# Designing a minibinder against RsfS

The target is bacterial ribosomal silencing factor RsfS.

Target sequence: MTPKKLARTAGNLALEKNGFDVFLLDIRKLSDMANYFVICSGSVDIHIKAIADNIIEGLKKKDVRAWHIEGYKNLQWVLLDYVSVVVHIFQPQIRSYYSLEKLWGDAPLEKLG

Starting binder sequence: MKKVKSEPDKMLLPKGIIAYAVELDDGDILLVFYDPKTDEVEIKVVPPDEPGNPEEVKFEELSDELKEKVLEYVERAKRYYKERKKR

Computed backbone of the complex, before any changes:
């Protein structure tokens, strides 16, 4: 599975569980650590869990497994690291609180839904 | 009260900076940024009543407990970067 197809698949799996503000960021020109980020929002902890679980299980069915997972116990901000693609899932107030727009504003964005 | 309340949130930023964010006992947010390309560390504090307005803090101005946490987060970031490069 190509990195771009992986990122789109993860984004679509987030949309299946009503993830919102779902964006694909092309970071290939900004960093050598990954090719794409997938950014999505969930309203509350159980919603974030449903999104994260659907991404993990949906990609596992395609024989794609996360290398590293952070934040799954607290479900405030979940990071799913697939190496070429990194998925960030968080509550919307966390975006505003950390001023994340200032940190990500340089990357080309594509909204998936 | 300059103690962390929990495990930090971890972020990977588009420019390859690895960041940690954690709430302190006084409600401030401690932000630790590590750039693996330059080996530089930035530390910022966000007061709870001024979100989006982080203030830079020097490492030597931190309490001993927070210095220990910053060093721990930087070591986690270095290990994370090193392991990713092997992939």
């Amino acid at each position: 599975m190509t990195p771009k197809k992986l990122a789109r698949t993860a984004g679509n799996l987030a949309l299946e569980k009503n993830g919102f503000d779902v964006f694909l960021l092309d970071i290939r020109k900004l960093s050598d650590m990954a090719n794409y980020f997938v950014i999505c929002s969930g309203s509350v902890d159980i919603h974030i869990k449903a999104i994260a679980d659907n991404i993990i299980e949906g990609l596992k069915k395609k024989d794609v497994r996360a290398w590293h997972i952070e934040g799954y116990k607290n479900l405030q901000w979940v990071l799913l690291d697939y190496v070429s693609v990194v998925v960030h899932i968080f509550q919307p107030q966390i975006r505003s609180y950390y001023s994340l727009e200032k940190l990500w504003g340089d990357a080309p964005l594509e909204k998936l839904g | 009260m300059k103690k962390v309340k929990s495990e930090p949130d971890k972020m990977l930023l588009p420019k390859g900076i690895i960041a940690y964010a954690v709430e302190l006992d006084d409600g401030d947010i401690l932000l630790v940024f590590y750039d693996p390309k330059t080996d530089e560390v930035e530390i910022k504090v966000v007061p709870p009543d001024e979100p989006g307005n982080p203030e830079e803090v020097k490492f030597e101005e931190l309490s001993d407990e927070l210095k220990e946490k910053v060093l721990e987060y930087v070591e986690r970031a270095k290990r994370y970067y090193k392991e990713r490069k092997k992939r």

Every structure and outcome here comes from computation, and no affinity has been measured.

## Step 1: D9T, M11E, L31I, P51V

Problem: How does the starting binder, our first baseline, respond to D9T, M11E, L31I and P51V?

Solution: The modelled interface deteriorates, and the baseline stays. The original residues touch the target's aromatic W77, Y97 and Y98, but the mutant cannot be placed reliably. Putting a charge at strand position 11, beside target W77, may be costly, though no mutation is tested alone.

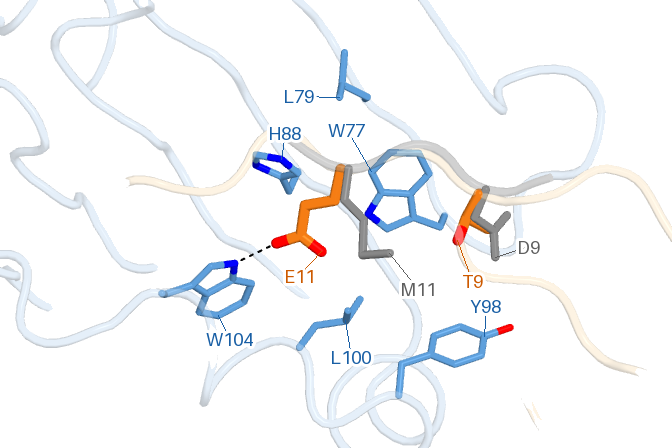
M11E and D9T near target W77 and Y98, with old side chains gray, new ones orange and target residues blue. These views use one predicted model apiece and draw its polar contacts as dashes; only those that persist from model to model count as bonds in the text.

## Step 2: M11F, Y81F

Problem: What happens with phenylalanine at both positions, M11F and Y81F?

Solution: Predicted affinity is essentially unchanged, so neither is kept. Binder F11 rests against target W77 as methionine did, suggesting either hydrophobic side chain serves. On the binder's helix, F81 loses the tyrosine's contact with target M33, while binder L12 gains one with target V86.

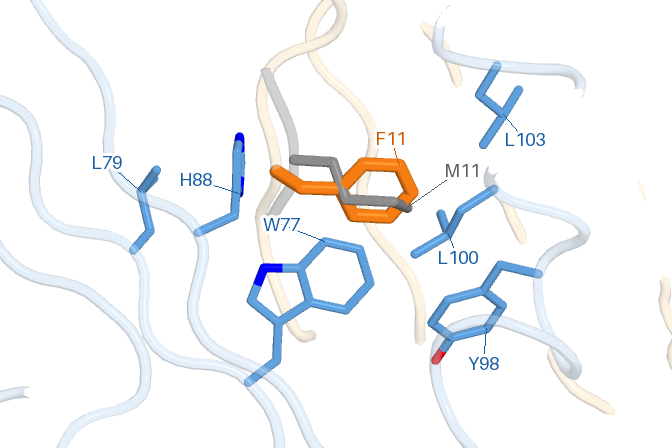
M11F beside target W77, L79 and Y98.

## Step 3: L12V, A21L, E83A, R84D

Problem: What do L12V, A21L, E83A and R84D do together?

Solution: Predicted affinity falls sharply, and the set is dropped. No dependable binding mode emerges. Binder R84 had formed a salt bridge with target D81, which aspartate would probably repel. The other mutations alter residues touching target M33, F37, Y98 and W67, so the cause may be shared.

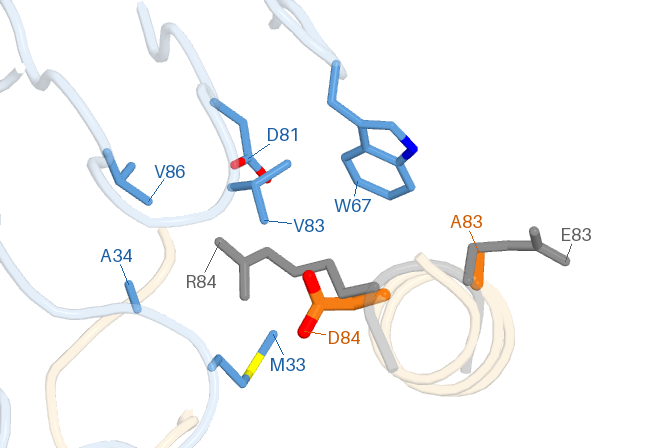
R84D and E83A near target M33, W67 and D81.

## Step 4: G16N, R84H

Problem: How does the binder fare with G16N on a strand and R84H on the helix?

Solution: The modelled interface improves, making this the new baseline. Where glycine only grazed the target, N16 hydrogen-bonds to target S31 and the D32 backbone and leans against M33. An amide suits such exposed polar groups. Binder H84 retains arginine's contacts with target M33, W67 and V83, replacing the D81 salt bridge with a hydrogen bond. Either mutation could drive the gain.

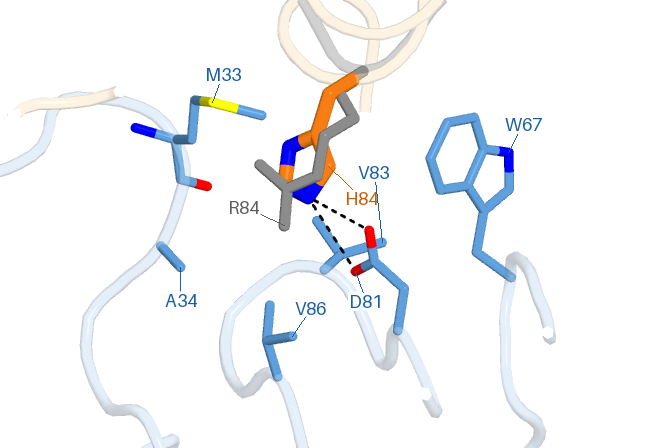
R84H among target M33, W67, D81 and V83.

## Step 5: L12P, H84R

Problem: What follows from combining L12P with the reversal H84R?

Solution: The calculation strongly disfavors the pair, and it is discarded. The complex has no trustworthy arrangement. Binder L12 had touched target F37 and V86 and made a backbone hydrogen bond to H88. Proline lacks an amide hydrogen and distorts strands, making it the likelier cause, especially as arginine was tolerated in the starting binder.

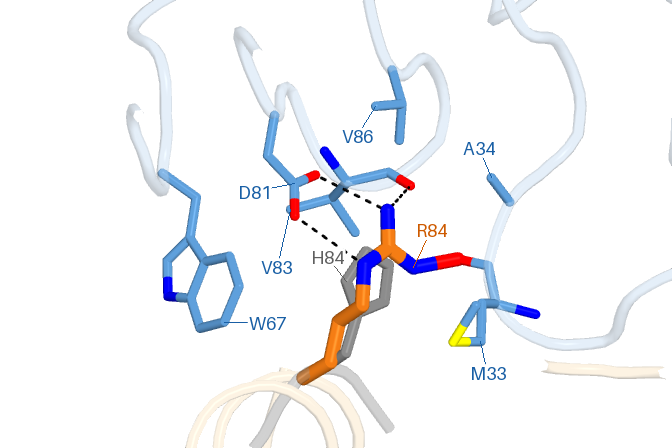
H84R near target M33, D81 and V83.

## Step 6: H84F, R87I

Problem: What if the binder's tail end turns more hydrophobic through H84F and R87I?

Solution: A large predicted loss results, leaving the baseline in place. Binder F84 keeps only target W67, losing the hydrogen bonds to D81 and the M33 backbone. I87 gives up target W67 and V83. This patch seems to need polar groups as well as bulk.

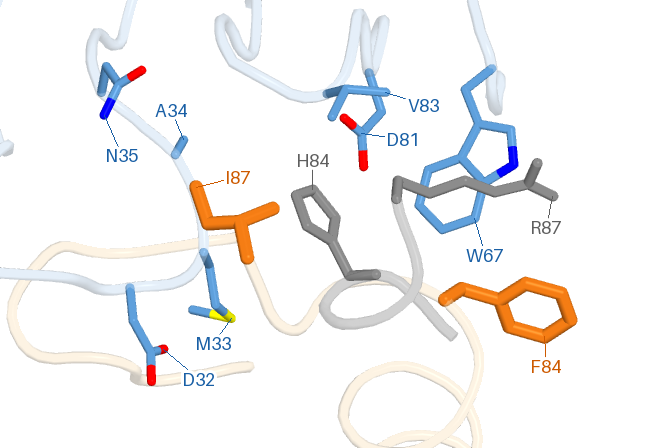
H84F and R87I near target D32, M33, W67 and D81.

## Step 7: P14A, P48E, K85R, R87Q

Problem: Where do P14A, P48E, K85R and R87Q take the design?

Solution: Predicted affinity falls, and none is retained. Binder P14 had nestled among target I27, L30, F37 and W104, whereas alanine reaches only L103. R85 and Q87 preserve their predecessors' contacts, and position 48 had little to lose. Poorer hydrophobic filling at 14 is a plausible explanation.

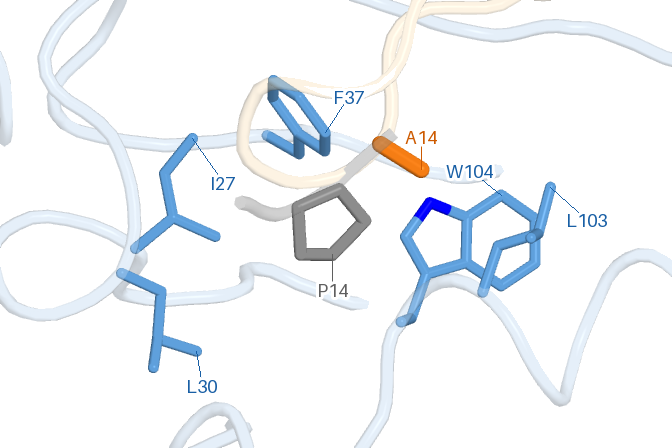
P14A beside target I27, L30, F37 and W104.

## Step 8: H84I, R87Q

Problem: How does R87Q do when paired with H84I?

Solution: The pair is expected to reduce affinity and is set aside. Binder Q87 still touches target W67 and V83, but I84 meets only M33. Like phenylalanine, isoleucine has no side-chain hydrogen bonds to offer, which may explain the decline.

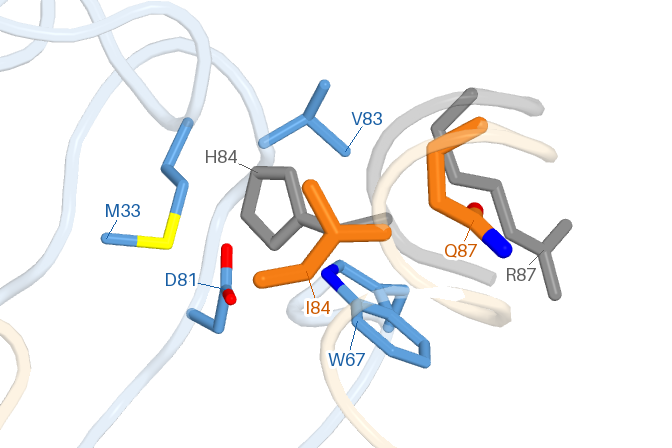
H84I and R87Q near target M33, W67, D81 and V83.

## Step 9: K10Y, I29L

Problem: What is the effect of the strand mutations K10Y and I29L?

Solution: The modelled interface deteriorates badly, so the baseline stands. Binder Y10 still touches target E70 but cannot reproduce lysine's salt bridge. Meanwhile, L29 largely withdraws from target Y97 and Y98. Both charge pairing and side-chain shape may matter.

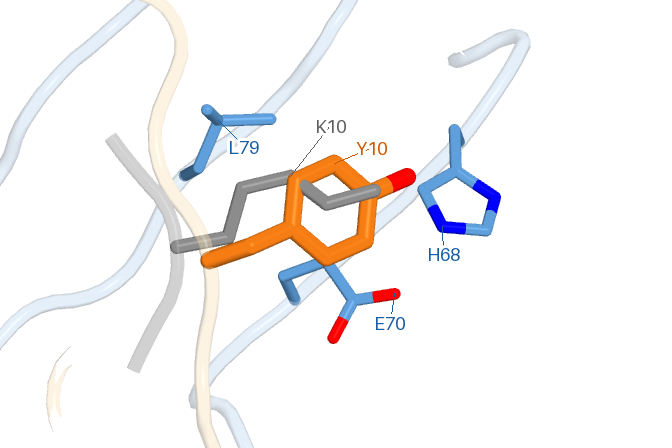
K10Y near target H68, E70 and L79.

## Step 10: K15G, H84R

Problem: What happens when H84R accompanies the loop mutation K15G?

Solution: The calculation disfavors this pair, which is not adopted. Binder R84 recovers its salt bridge with target D81. G15 keeps the backbone hydrogen bond to target L30 but loses the side-chain contact, and binder L12 leaves target F37. A looser loop might be responsible, but arginine cannot be ruled out.

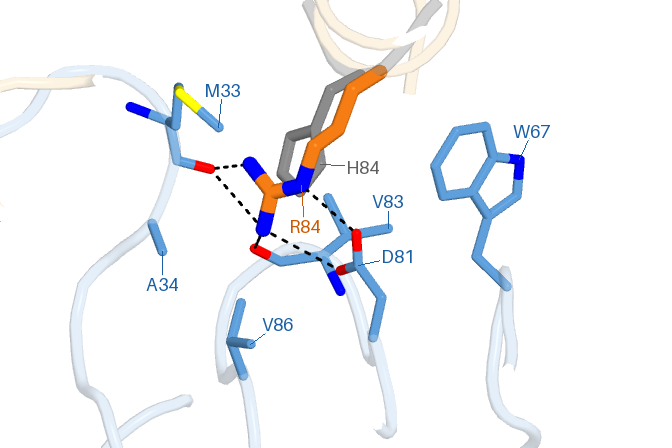
H84R beside target M33, W67, D81 and V83.

## Step 11: D9N, V46N

Problem: What do the two asparagines of D9N and V46N bring?

Solution: Predicted affinity rises, and both enter the baseline. Binder N9 adds a hydrogen bond to the target W77 backbone; unlike aspartate, its side chain can donate as well as accept. N46 hydrogen-bonds to target Y97, which valine only brushed.

The binder also repositions. Its K10 now makes a salt bridge with target D81 and a backbone hydrogen bond to E70, while its L12 backbone switches from target H88 to W104. The gain may belong to this whole rearrangement.

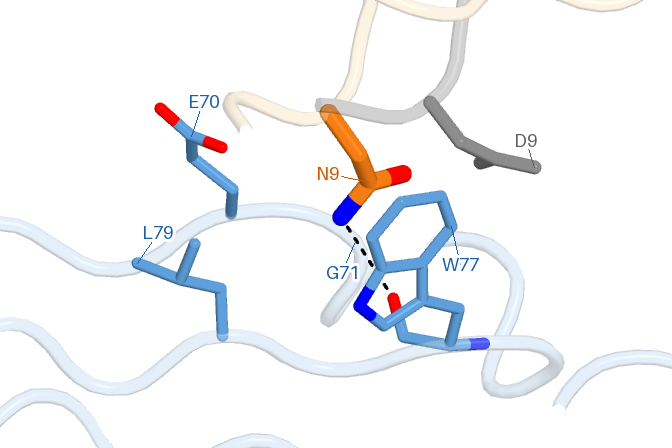
D9N near target E70, G71 and W77.

## Step 12: N9R, P14D

Problem: How are the charges of N9R and P14D received?

Solution: Predicted affinity drops steeply, and both are rejected. Binder D14 loses proline's contact with target W104 and lies near D106, where repulsion is likely. R9 hydrogen-bonds to target Q76 instead of the W77 backbone. The binder shifts, undoing K10's newly formed bonds.

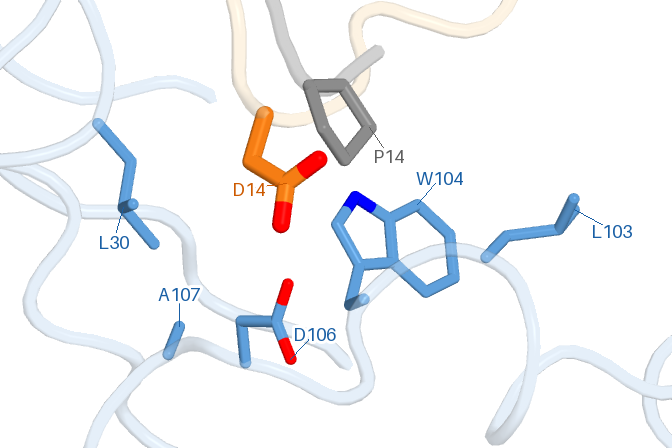
P14D near target L30, W104 and D106.

## Step 13: F33L, K44E, G52D, K58E

Problem: What comes of F33L, K44E, G52D and K58E?

Solution: The calculation favors the set, and all four join the baseline. None of these binder positions holds a persistent target contact just before or after the change. Elsewhere, a hydrogen bond to target Y97 passes from binder N46 to the P47 backbone. The binder becomes more negative, but the contacts do not explain the gain.

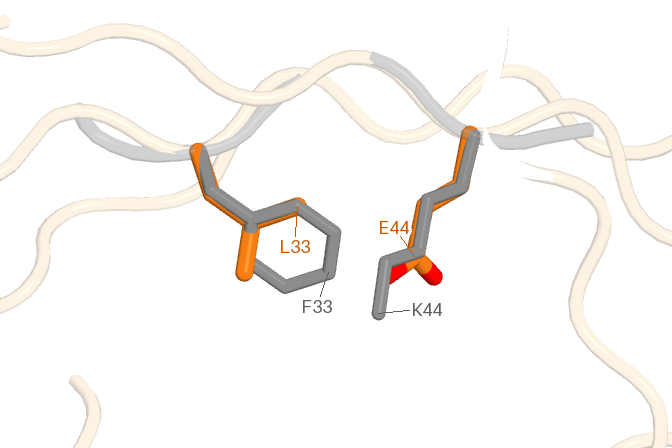
F33L and K44E, with no target residue near enough to draw.

## Step 14: N46Y, P51W

Problem: How does the interface take the larger rings of N46Y and P51W?

Solution: The predicted loss is large, and the baseline is unchanged. Binder Y46 hardly reaches target Y97. W51 adds contact with target Y98 and a hydrogen bond to its backbone, yet binder L12 and I18 lose target M33, and A21 loses W77. Bulk at this loop may pry other regions apart.

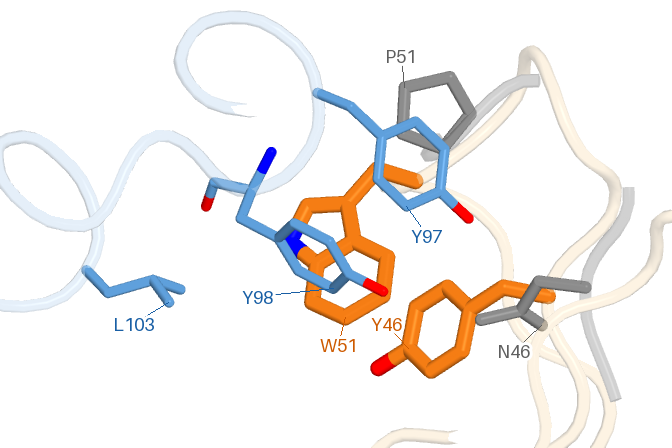
P51W and N46Y near target Y97 and Y98.

## Step 15: N9D, K10R, L33F, N46V

Problem: What if K10R accompanies the reversals N9D, L33F and N46V?

Solution: The modelled interface deteriorates markedly, so these are dropped. Binder D9 loses the hydrogen bond to target W77, R10 pairs with target E70 instead of D81, and the L12 backbone returns to target H88. Binder F33 regains target L103, while V46 stays marginal. The return toward the earlier arrangement suggests that the shifted one is preferred.

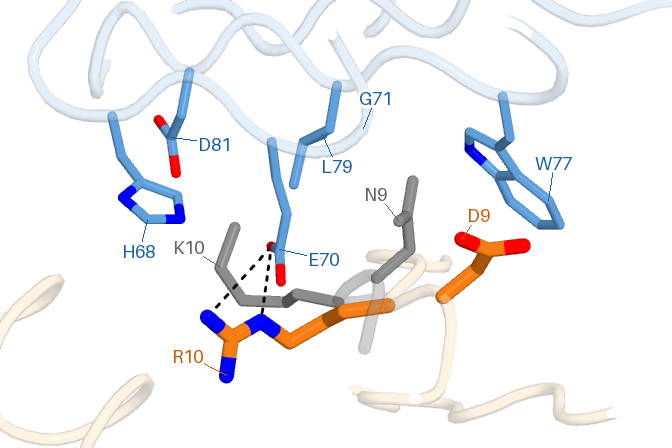
K10R and N9D near target E70, W77 and D81.

## Step 16: L12H, A21M

Problem: What do L12H and A21M do to the binder's sheet?

Solution: They are expected to reduce affinity greatly and are not kept. The binder's placement becomes uncertain. Histidine brings polarity where leucine met target M33 and F37, and methionine may crowd target W77 and Y98, which alanine already touched.

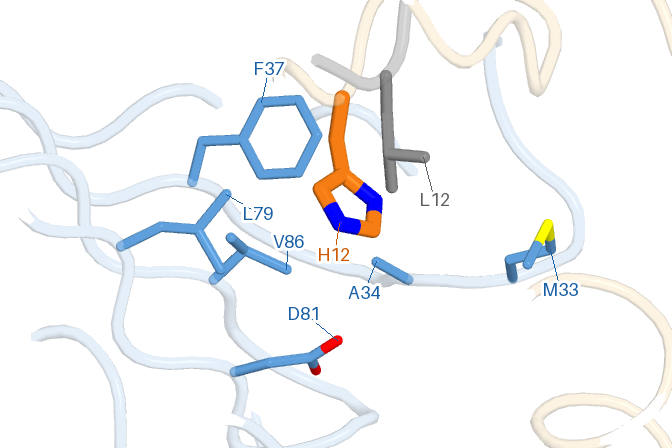
L12H near target M33, F37 and V86.

## What RsfS asks of a binder

The best design comes from step 13 and carries D9N, G16N, F33L, K44E, V46N, G52D, K58E and R84H. Its interface is confidently modelled, and its predicted affinity is far above the starting binder's.

Final sequence: MKKVKSEPNKMLLPKNIIAYAVELDDGDILLVLYDPKTDEVEIEVNPPDEPDNPEEVEFEELSDELKEKVLEYVERAKRYYKEHKKR

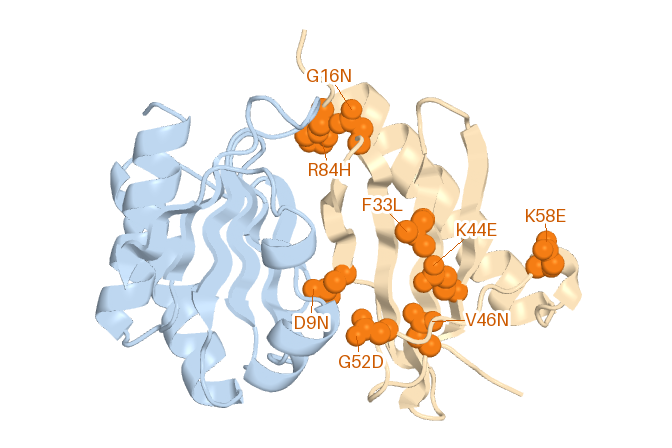
The final complex, with the target pale blue, the binder pale orange and side chains that differ from the start as orange spheres.

Because mutations came in groups, preferences at single positions are inferences. On the binder's first strand, the predictions favor asparagine at 9 for the target W77 backbone, lysine at 10 for target D81, and a hydrophobic residue at 11 against target W77. They favor leucine at 12 for target M33 and F37, and proline at 14 for target W104.

Across the sheet and its loops, they favor asparagine at 16 beside target D32, small alanine at 21 against target W77 and Y98, and I29 and P51 against target Y97. On the helix, binder Y80 and Y81 combine ring contact with hydrogen bonding around target M33, D32 and D81. Histidine at 84 fits among target M33, W67 and V83, although its earlier hydrogen bonds are absent from the final model. Binder K86 in the tail bonds to the target backbone around D32.

The predictions argue against replacing L12 or P14, removing the positive charge at 10, adding bulk at 21 or 51, and placing acidic or purely hydrophobic side chains at 84.